# Side-chain swaps in a nanobody against PqqD

The target is coenzyme PQQ synthesis protein D (PqqD) from Hathewaya histolytica.

Target sequence: MKRGNNIKRNDNFLLYVPHIKHKEWELRKGNIVLFFRHDKVIEKVMAWLFNKPTVTDIKLDKISSQVWLLIDDKKNILEIAEKIRENTKDNLEISSKRLILFLRYLCSKGWIYFTK

Starting nanobody, numbered sequentially along the chain: QVQLVESGGGLVQAGGSLRLSCAASERTFSNYIMGWFRQAPGKEREFVAAIDWIEGITDYADSVKGRFTISRDNNKNTISLQMNSLKPEDTAVYYCAAFSFLTLRYTAENVAHWGQGTQVTVSS

Computed backbone of the complex, before any changes:
């Protein structure tokens, strides 16, 4: 009986390797900060007129920053998940589903890409 | 700017069911993972369930697996929590919550936006 026996096809996404595409970031006191430049002429005019910065940033929390730092062009998603579990001491496990959603979100923003 | 409004709470006998709803302002679902927390008297807020709008992936606390079902309605910009086989231990204020996609853990400290809460009381 093969009922409920589902799929090997999509479970291999854990074997994909993420790569950082967004190059402008720093590590600040344990948190990754991503920088986004708004350098077009219209953006510079708008920043001047509305007293807004031409560089914006996004700060990742500590655990998300650890995941970002594990993106080394070599570890696949499964290896990243295992390393995160080793680095965290509390009972709150980051599910593989949540990690995959996080990484897919980063990809949808163009900040990372995957290879098989 | 983001406003979350819960409804559907009330009093129910043990073994009964309730359905909670949370309405979100504007396009909250496209920007967040949505979920539910609860807080019993004298206790910390605890995670109940979450659902993302991209793939509809759900996650549940162990204490509610098999009894509660989270769902979404993108046309109405709402999420719902169907609560079946309710126990007195489920008595709590239930909060709608929004998480950034940049948050990896469903903890109260990582919630970006809270609703006002709706009381659920389960009598013996």
């Amino acid at each position: 009986m093969k009922r409920g026996n589902n799929i090997k096809r999509n479970d291999n996404f854990l074997l994909y390797v993420p790569h950082i595409k967004h190059k402008e970031w720093e590590l600040r006191k344990g948190n990754i900060v991503l920088f986004f430049r708004h350098d077009k002429v219209i953006e510079k005019v708008m920043a001047w007129l509305f007293n807004k910065p031409t560089v914006t940033d996004i700060k990742l929390d500590k655990i998300s920053s650890q995941v970002w730092l594990l993106i080394d062009d070599k570890k696949n998603i499964l290896e990243i998940a295992e390393k995160i579990r080793e680095n965290t001491k509390d009972n709150l496990e980051i599910s593989s589903k949540r990690l995959i959603l996080f990484l897919r979100y980063l990809c949808s923003k163009g900040w990372i890409y995957f290879t098989k | 700017q983001v406003q979350l409004v819960e409804s559907g709470g009330g009093l129910v006998q043990a073994g009964g069911s309730l359905r909670l709803s949370c309405a979100a302002s504007e396009r909250t679902f496209s920007n967040y993972i949505m979920g539910w927390f609860r807080q019993a008297p004298g206790k910390e807020r605890e995670f109940v369930a979450a659902i993302d709008w991209i793939e509809g992936i759900t996650d549940y606390a162990d204490s509610v697996k098999g009894r509660f079902t989270i769902s979404r309605d993108n046309n109405k910009n709402t999420i719902s929590l169907q609560m079946n086989s309710l126990k007195p231990e489920d008595t709590a204020v239930y909060y709608c919550a929004a998480f950034s996609f940049l948050t990896l853990r469903y903890t109260a400290e990582n919630v970006a936006h809270w609703g006002q809460g709706t009381q659920v009381t389960v009598s013996s």

All structures and binding effects here are predicted by computation, not measured.

## Leu104 and the surrounding loops

The binder bearing Leu104 to Phe is predicted to stick far worse than the starting design, our reference. This CDR3 leucine nestles among target Ile63, Ser64, Val67, Ile94, Arg98 and Phe102. The candidate finds no reliable pose, suggesting that a rigid ring fits this largely hydrophobic pocket poorly.

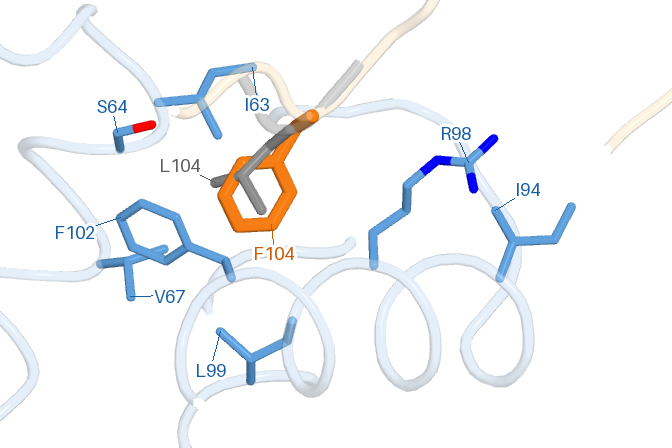
Leu104 to Phe near target Ile63, Val67 and Phe102, with the old side chain gray, the new one orange and target residues blue. Dashes in these pictures mark polar contacts in a single prediction; some don't hold up in repeat predictions, and the text doesn't count them.

With Ile33 to Ala, predicted affinity falls far below the reference. In CDR1, isoleucine rests against target Arg98 and Leu101. A methyl group probably cannot reach them, and the binding mode becomes uncertain.

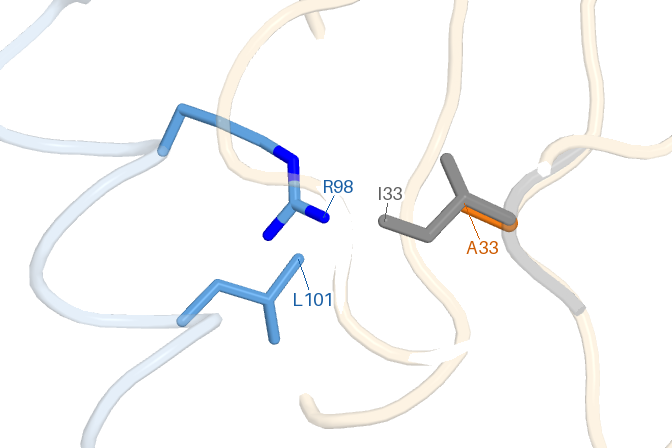
Ile33 to Ala, laid onto the reference pose, beside target Arg98 and Leu101.

The candidate combining Arg105 to Gly and Tyr106 to Asn performs far worse in the prediction. It gives up a salt bridge to target Asp90 and a ring lying against target Arg98. Either CDR3 swap could account for its failure to dock convincingly.

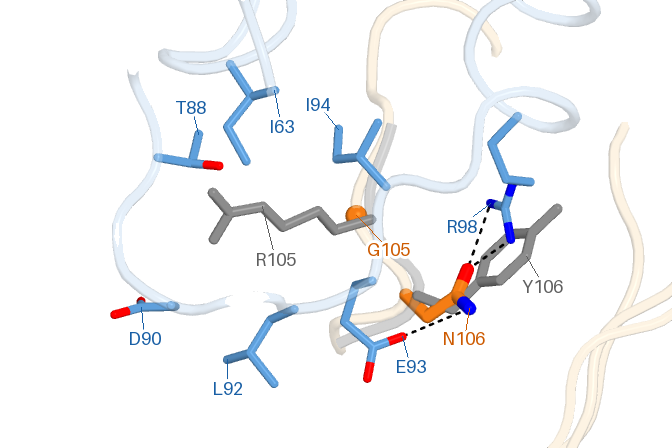
Arg105 to Gly and Tyr106 to Asn near target Asp90 and Arg98.

When Asp59 to Thr and Ser100 to Lys are introduced, modelled binding weakens greatly. Asp59, in CDR2, only grazes target Ser95 and Lys97, while Ser100, in CDR3, makes a backbone hydrogen bond with target Arg98. No dependable pose emerges. A lysine beside that arginine may be repelled, though neither swap is tested alone.

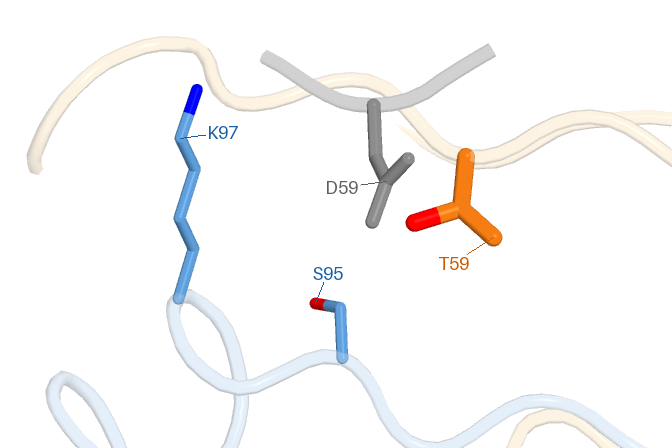
Asp59 to Thr beside target Ser95 and Lys97.

Under Ile33 to Gln, predicted binding is far worse, again without a settled pose. Glutamine has the length that alanine lacks, but it is polar. Together, the two candidates suggest that this pose needs nonpolar bulk against target Arg98 and Leu101.

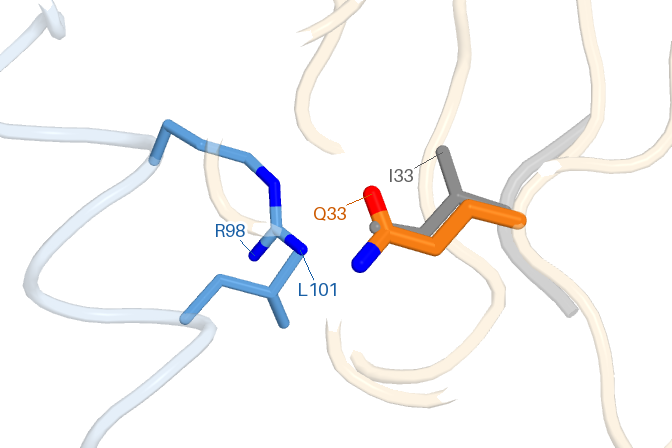
Ile33 to Gln, laid onto the reference pose, beside target Arg98 and Leu101.

The binder bearing Asp52 to Gln and Phe101 to Gly is expected to hold far less well. Asp52, in CDR2, touches target Leu101, and Phe101, in CDR3, covers target Leu101 and Tyr105. Glycine removes that cover and may loosen the loop, but either swap could explain the uncertain docking.

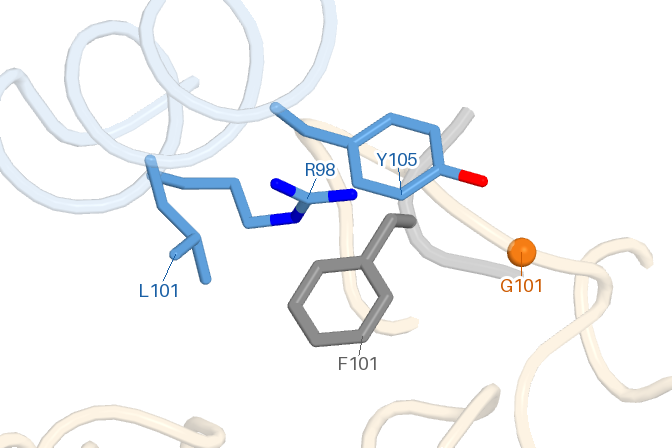
Phe101 to Gly, laid onto the reference pose, near target Leu101 and Tyr105.

With Thr58 to Pro, Asp59 to Trp and Leu104 to Ile, computed affinity drops steeply. Proline may disturb the backbone hydrogen bond from position 58 to target Lys97, tryptophan adds bulk at the rim, and isoleucine changes the branching inside the pocket. With no credible pose, these effects cannot be separated.

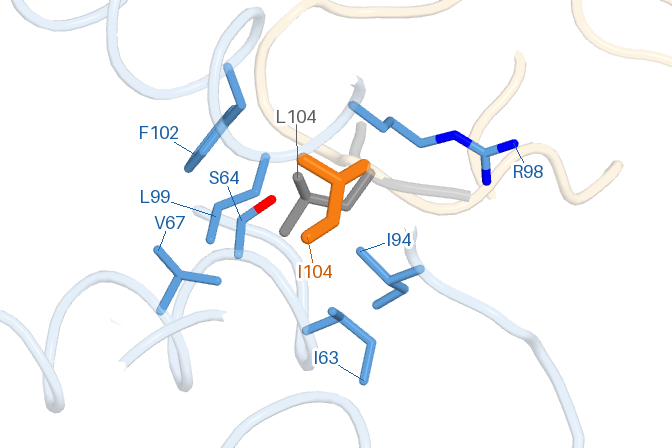
Leu104 to Ile among target Ile63, Val67, Ile94 and Phe102.

The Leu104 to Tyr candidate is predicted to perform far worse than the reference. Like phenylalanine, tyrosine yields no trustworthy pose. The pocket by target Ile63 and Phe102 seems to suit leucine's shape better than a ring, and a buried hydroxyl would also need a partner.

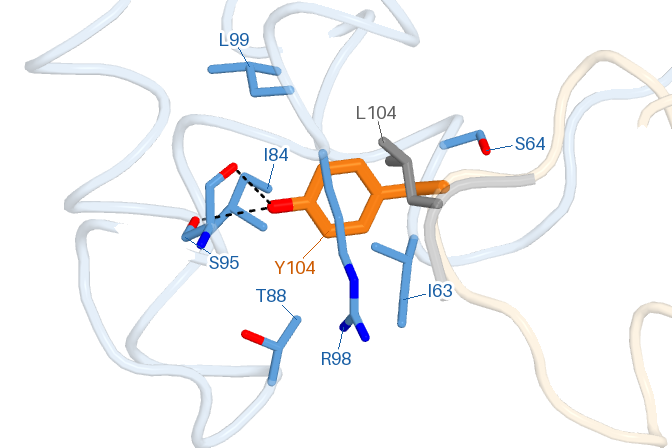
Leu104 to Tyr near target Ile63, Ser64 and Arg98.

## Position 105 and the CDR2 edge

When Arg105 to Glu and Thr107 to Ser are introduced, predicted binding is greatly weakened. Thr107 has no lasting target contact, whereas Arg105 pairs with target Asp90. Reversing that charge plausibly destabilizes this arrangement, and no clear alternative appears.

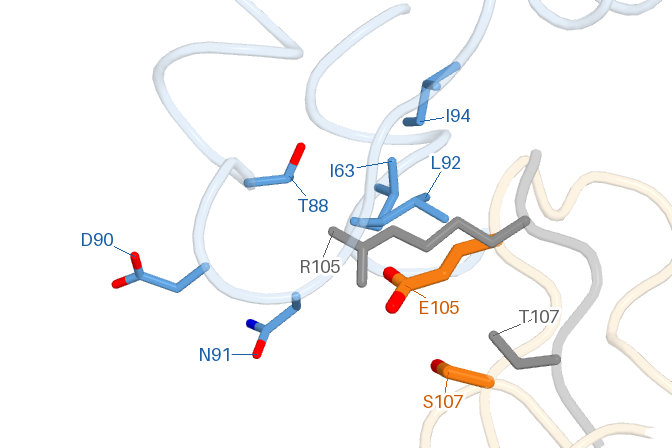
Arg105 to Glu and Thr107 to Ser near target Ile63 and Asp90.

Under Thr58 to Leu, modelled binding is better. Threonine's backbone hydrogen bond with target Lys97 gives way to leucine packing against target Lys97 and Leu101. The added nonpolar contact apparently outweighs this loss and that of binder Leu102's contact with target Leu60. This candidate becomes the reference.

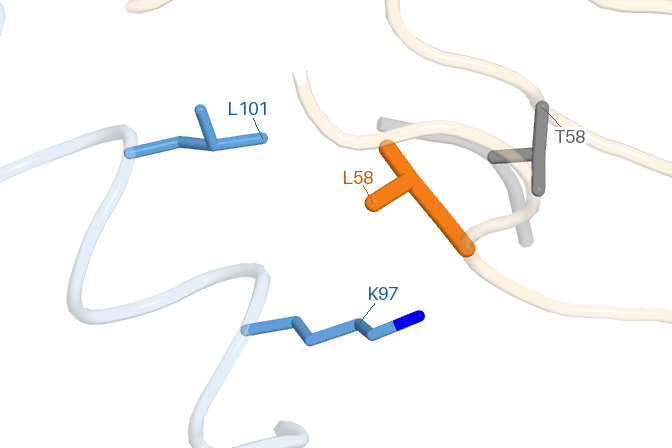
Thr58 to Leu beside target Lys97 and Leu101.

The binder bearing Asp59 to Glu and Arg105 to Glu is predicted to stick far worse than the new reference. Asp59 has no persistent contact here, but Arg105 leans on target Ile63 and pairs with target Asp90. The pose becomes unreliable, perhaps again because acid faces acid.

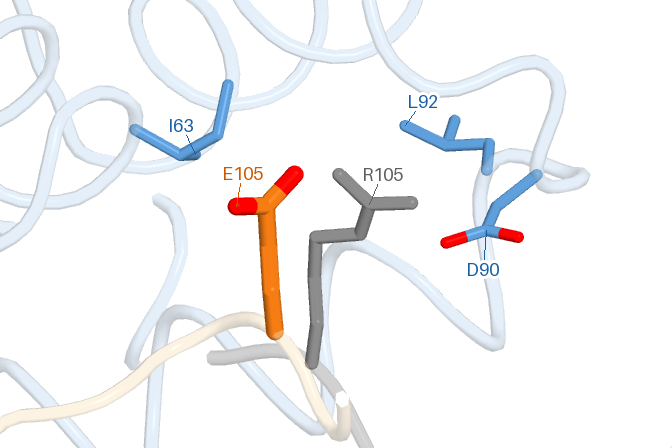
Arg105 to Glu near target Ile63 and Asp90.

With Leu58 to Thr, Phe101 to Pro and Leu102 to Ala, expected affinity is greatly diminished. The candidate undoes the CDR2 gain and shrinks both CDR3 side chains that touch target Tyr105, one of which, Leu102, also reaches target Trp111. These combined losses may explain why no firm pose remains.

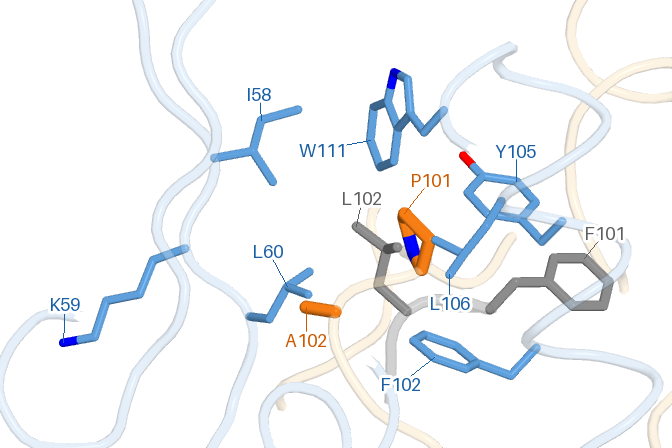
Leu102 to Ala and Phe101 to Pro near target Tyr105 and Trp111.

The candidate combining Phe101 to Arg and Arg105 to Glu performs better in the prediction. The binder shifts. Arg101 keeps phenylalanine's contact with target Tyr105 but not those with target Arg98 and Leu101. Position 105 leaves target Asp90, stays against target Ile63 and makes a backbone hydrogen bond with target Asp61, despite their like charges.

Elsewhere, binder Asp59 gains a salt bridge to target Arg98, which Ile33 and Ser100 release, and Ile57 replaces Leu58 against target Leu101. Glu105 fared badly with other partners, so its value seems to depend on Arg101 and the shifted pose. Both swaps enter the reference.

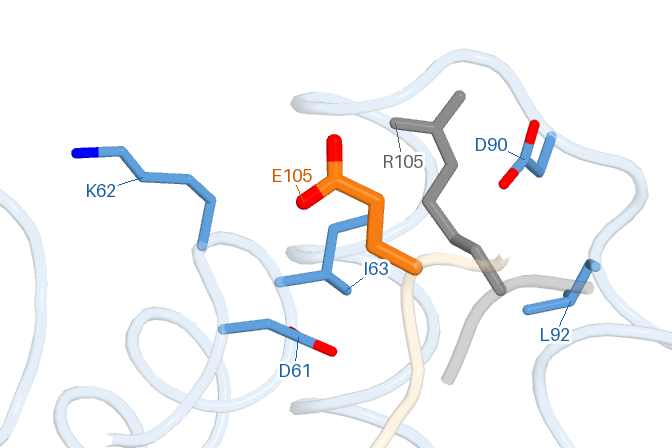
Arg105 to Glu near target Asp61, Ile63 and Asp90.

When Trp53 to Pro, Leu58 to Thr and Asp59 to Glu are introduced, predicted binding improves. Positions 53 and 58 have no stable contact before or after, and Glu59 loses the salt bridge, merely brushing target Ile94 and Arg98. These contacts do not explain the gain, though proline may reshape CDR2, where Ile54 now meets target Leu101. All three swaps are carried forward.

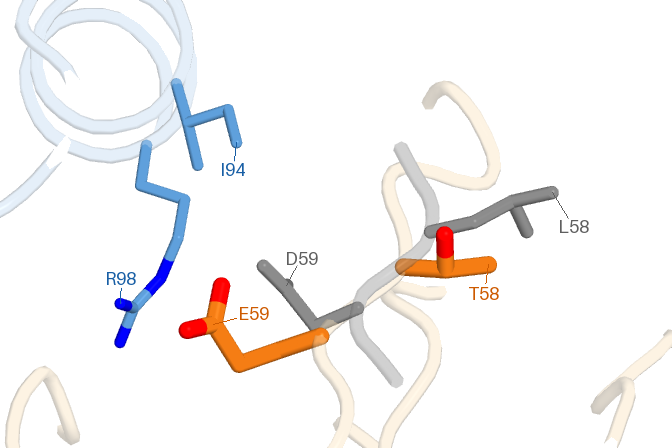
Asp59 to Glu and Leu58 to Thr near target Ile94 and Arg98.

## CDR3 around target Leu60 and Asp61

Under Thr103 to His, computed binding is worse. Threonine only skims target Asp61, Ser64 and Arg98. Histidine forms a hydrogen bond with target Asp61, and binder Glu105 gains one to the backbone of target Lys62. Extra bonds need not pay, perhaps because these polar groups must first shed water.

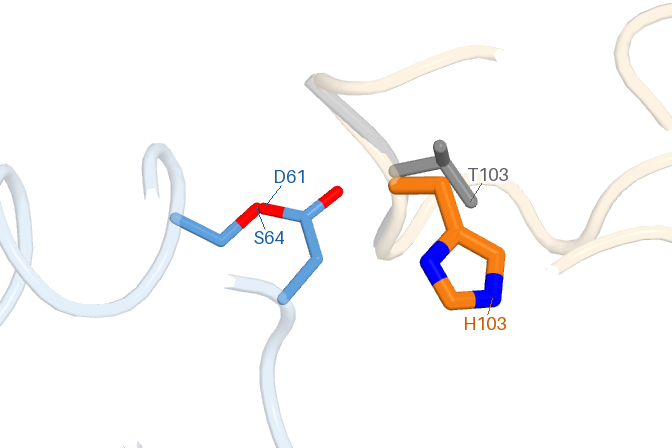
Thr103 to His beside target Asp61 and Ser64.

The binder bearing Leu102 to Glu, Thr103 to Lys and Tyr106 to Phe is predicted to hold less well. Glu102 picks up target Ile58 but loses leucine's contacts with target Phe102 and Trp111. Lys103 bonds to the backbone of target Lys59, and Phe106 keeps tyrosine's contact with target Arg98. A charge in a hydrophobic patch is a likely cost, although it is not isolated.

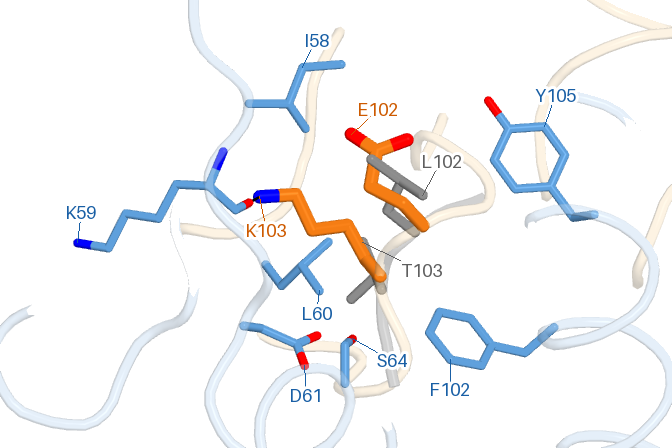
Leu102 to Glu and Thr103 to Lys near target Lys59, Leu60 and Phe102.

With Arg101 to Ala and Leu102 to Phe, modelled affinity falls sharply. Alanine still touches target Tyr105, while phenylalanine trades target Trp111 for target Ile58. Binder Glu55 and Ile57 leave target Leu101, and Leu104 loses its backbone hydrogen bond with target Ser64. One or both swaps seem to unseat the neighbouring contacts.

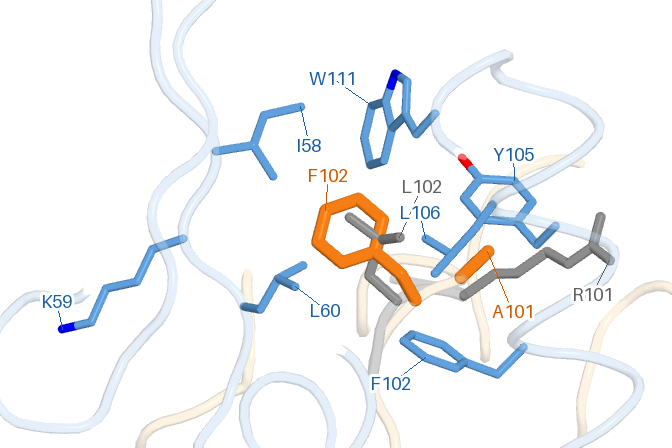
Leu102 to Phe and Arg101 to Ala near target Ile58, Tyr105 and Trp111.

The candidate combining Ile54 to Asn and Glu105 to Asp is predicted to perform on par with the reference, which stays unchanged. Asn54 lets go of target Leu101. The shorter Asp105 keeps the packing on target Asp61 and Ile63 and the backbone hydrogen bond, without the close approach of like charges. The effects may cancel, or both may be small.

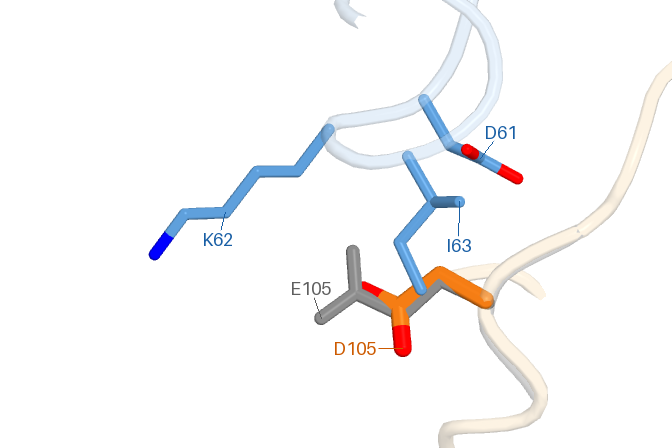
Glu105 to Asp beside target Asp61 and Ile63.

## What the target wants

The best design carries Trp53 to Pro, Asp59 to Glu, Phe101 to Arg and Arg105 to Glu. It is predicted to bind far better than the start, with a confidently modelled interface.

Final sequence: QVQLVESGGGLVQAGGSLRLSCAASERTFSNYIMGWFRQAPGKEREFVAAIDPIEGITEYADSVKGRFTISRDNNKNTISLQMNSLKPEDTAVYYCAAFSRLTLEYTAENVAHWGQGTQVTVSS

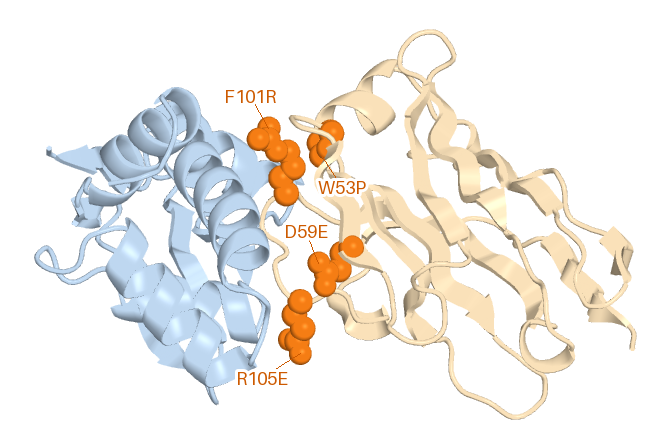
The final complex, with the target pale blue, the binder pale orange and side chains that differ from the start as orange spheres.

The predictions favor leucines at binder positions 102 and 104. Leu102 covers target Leu60, Phe102, Tyr105 and Trp111, while Leu104 sits against target Ile63, Ser64, Arg98 and Phe102. Both add backbone hydrogen bonds with target Ser64. Around them, the predictions favor a ring at 106 against target Arg98 and CDR2 packing on target Leu101 from positions 52, 54, 55 and 57. Arg101 and an acid at 105 are favored as a pair.

The predictions argue against rings at 104, a small or polar residue at 33 in the starting pose, and an acid at 105 with Phe101 still in place. Candidates that replace Leu102 or enlarge Thr103 also fare worse, even when they add hydrogen bonds.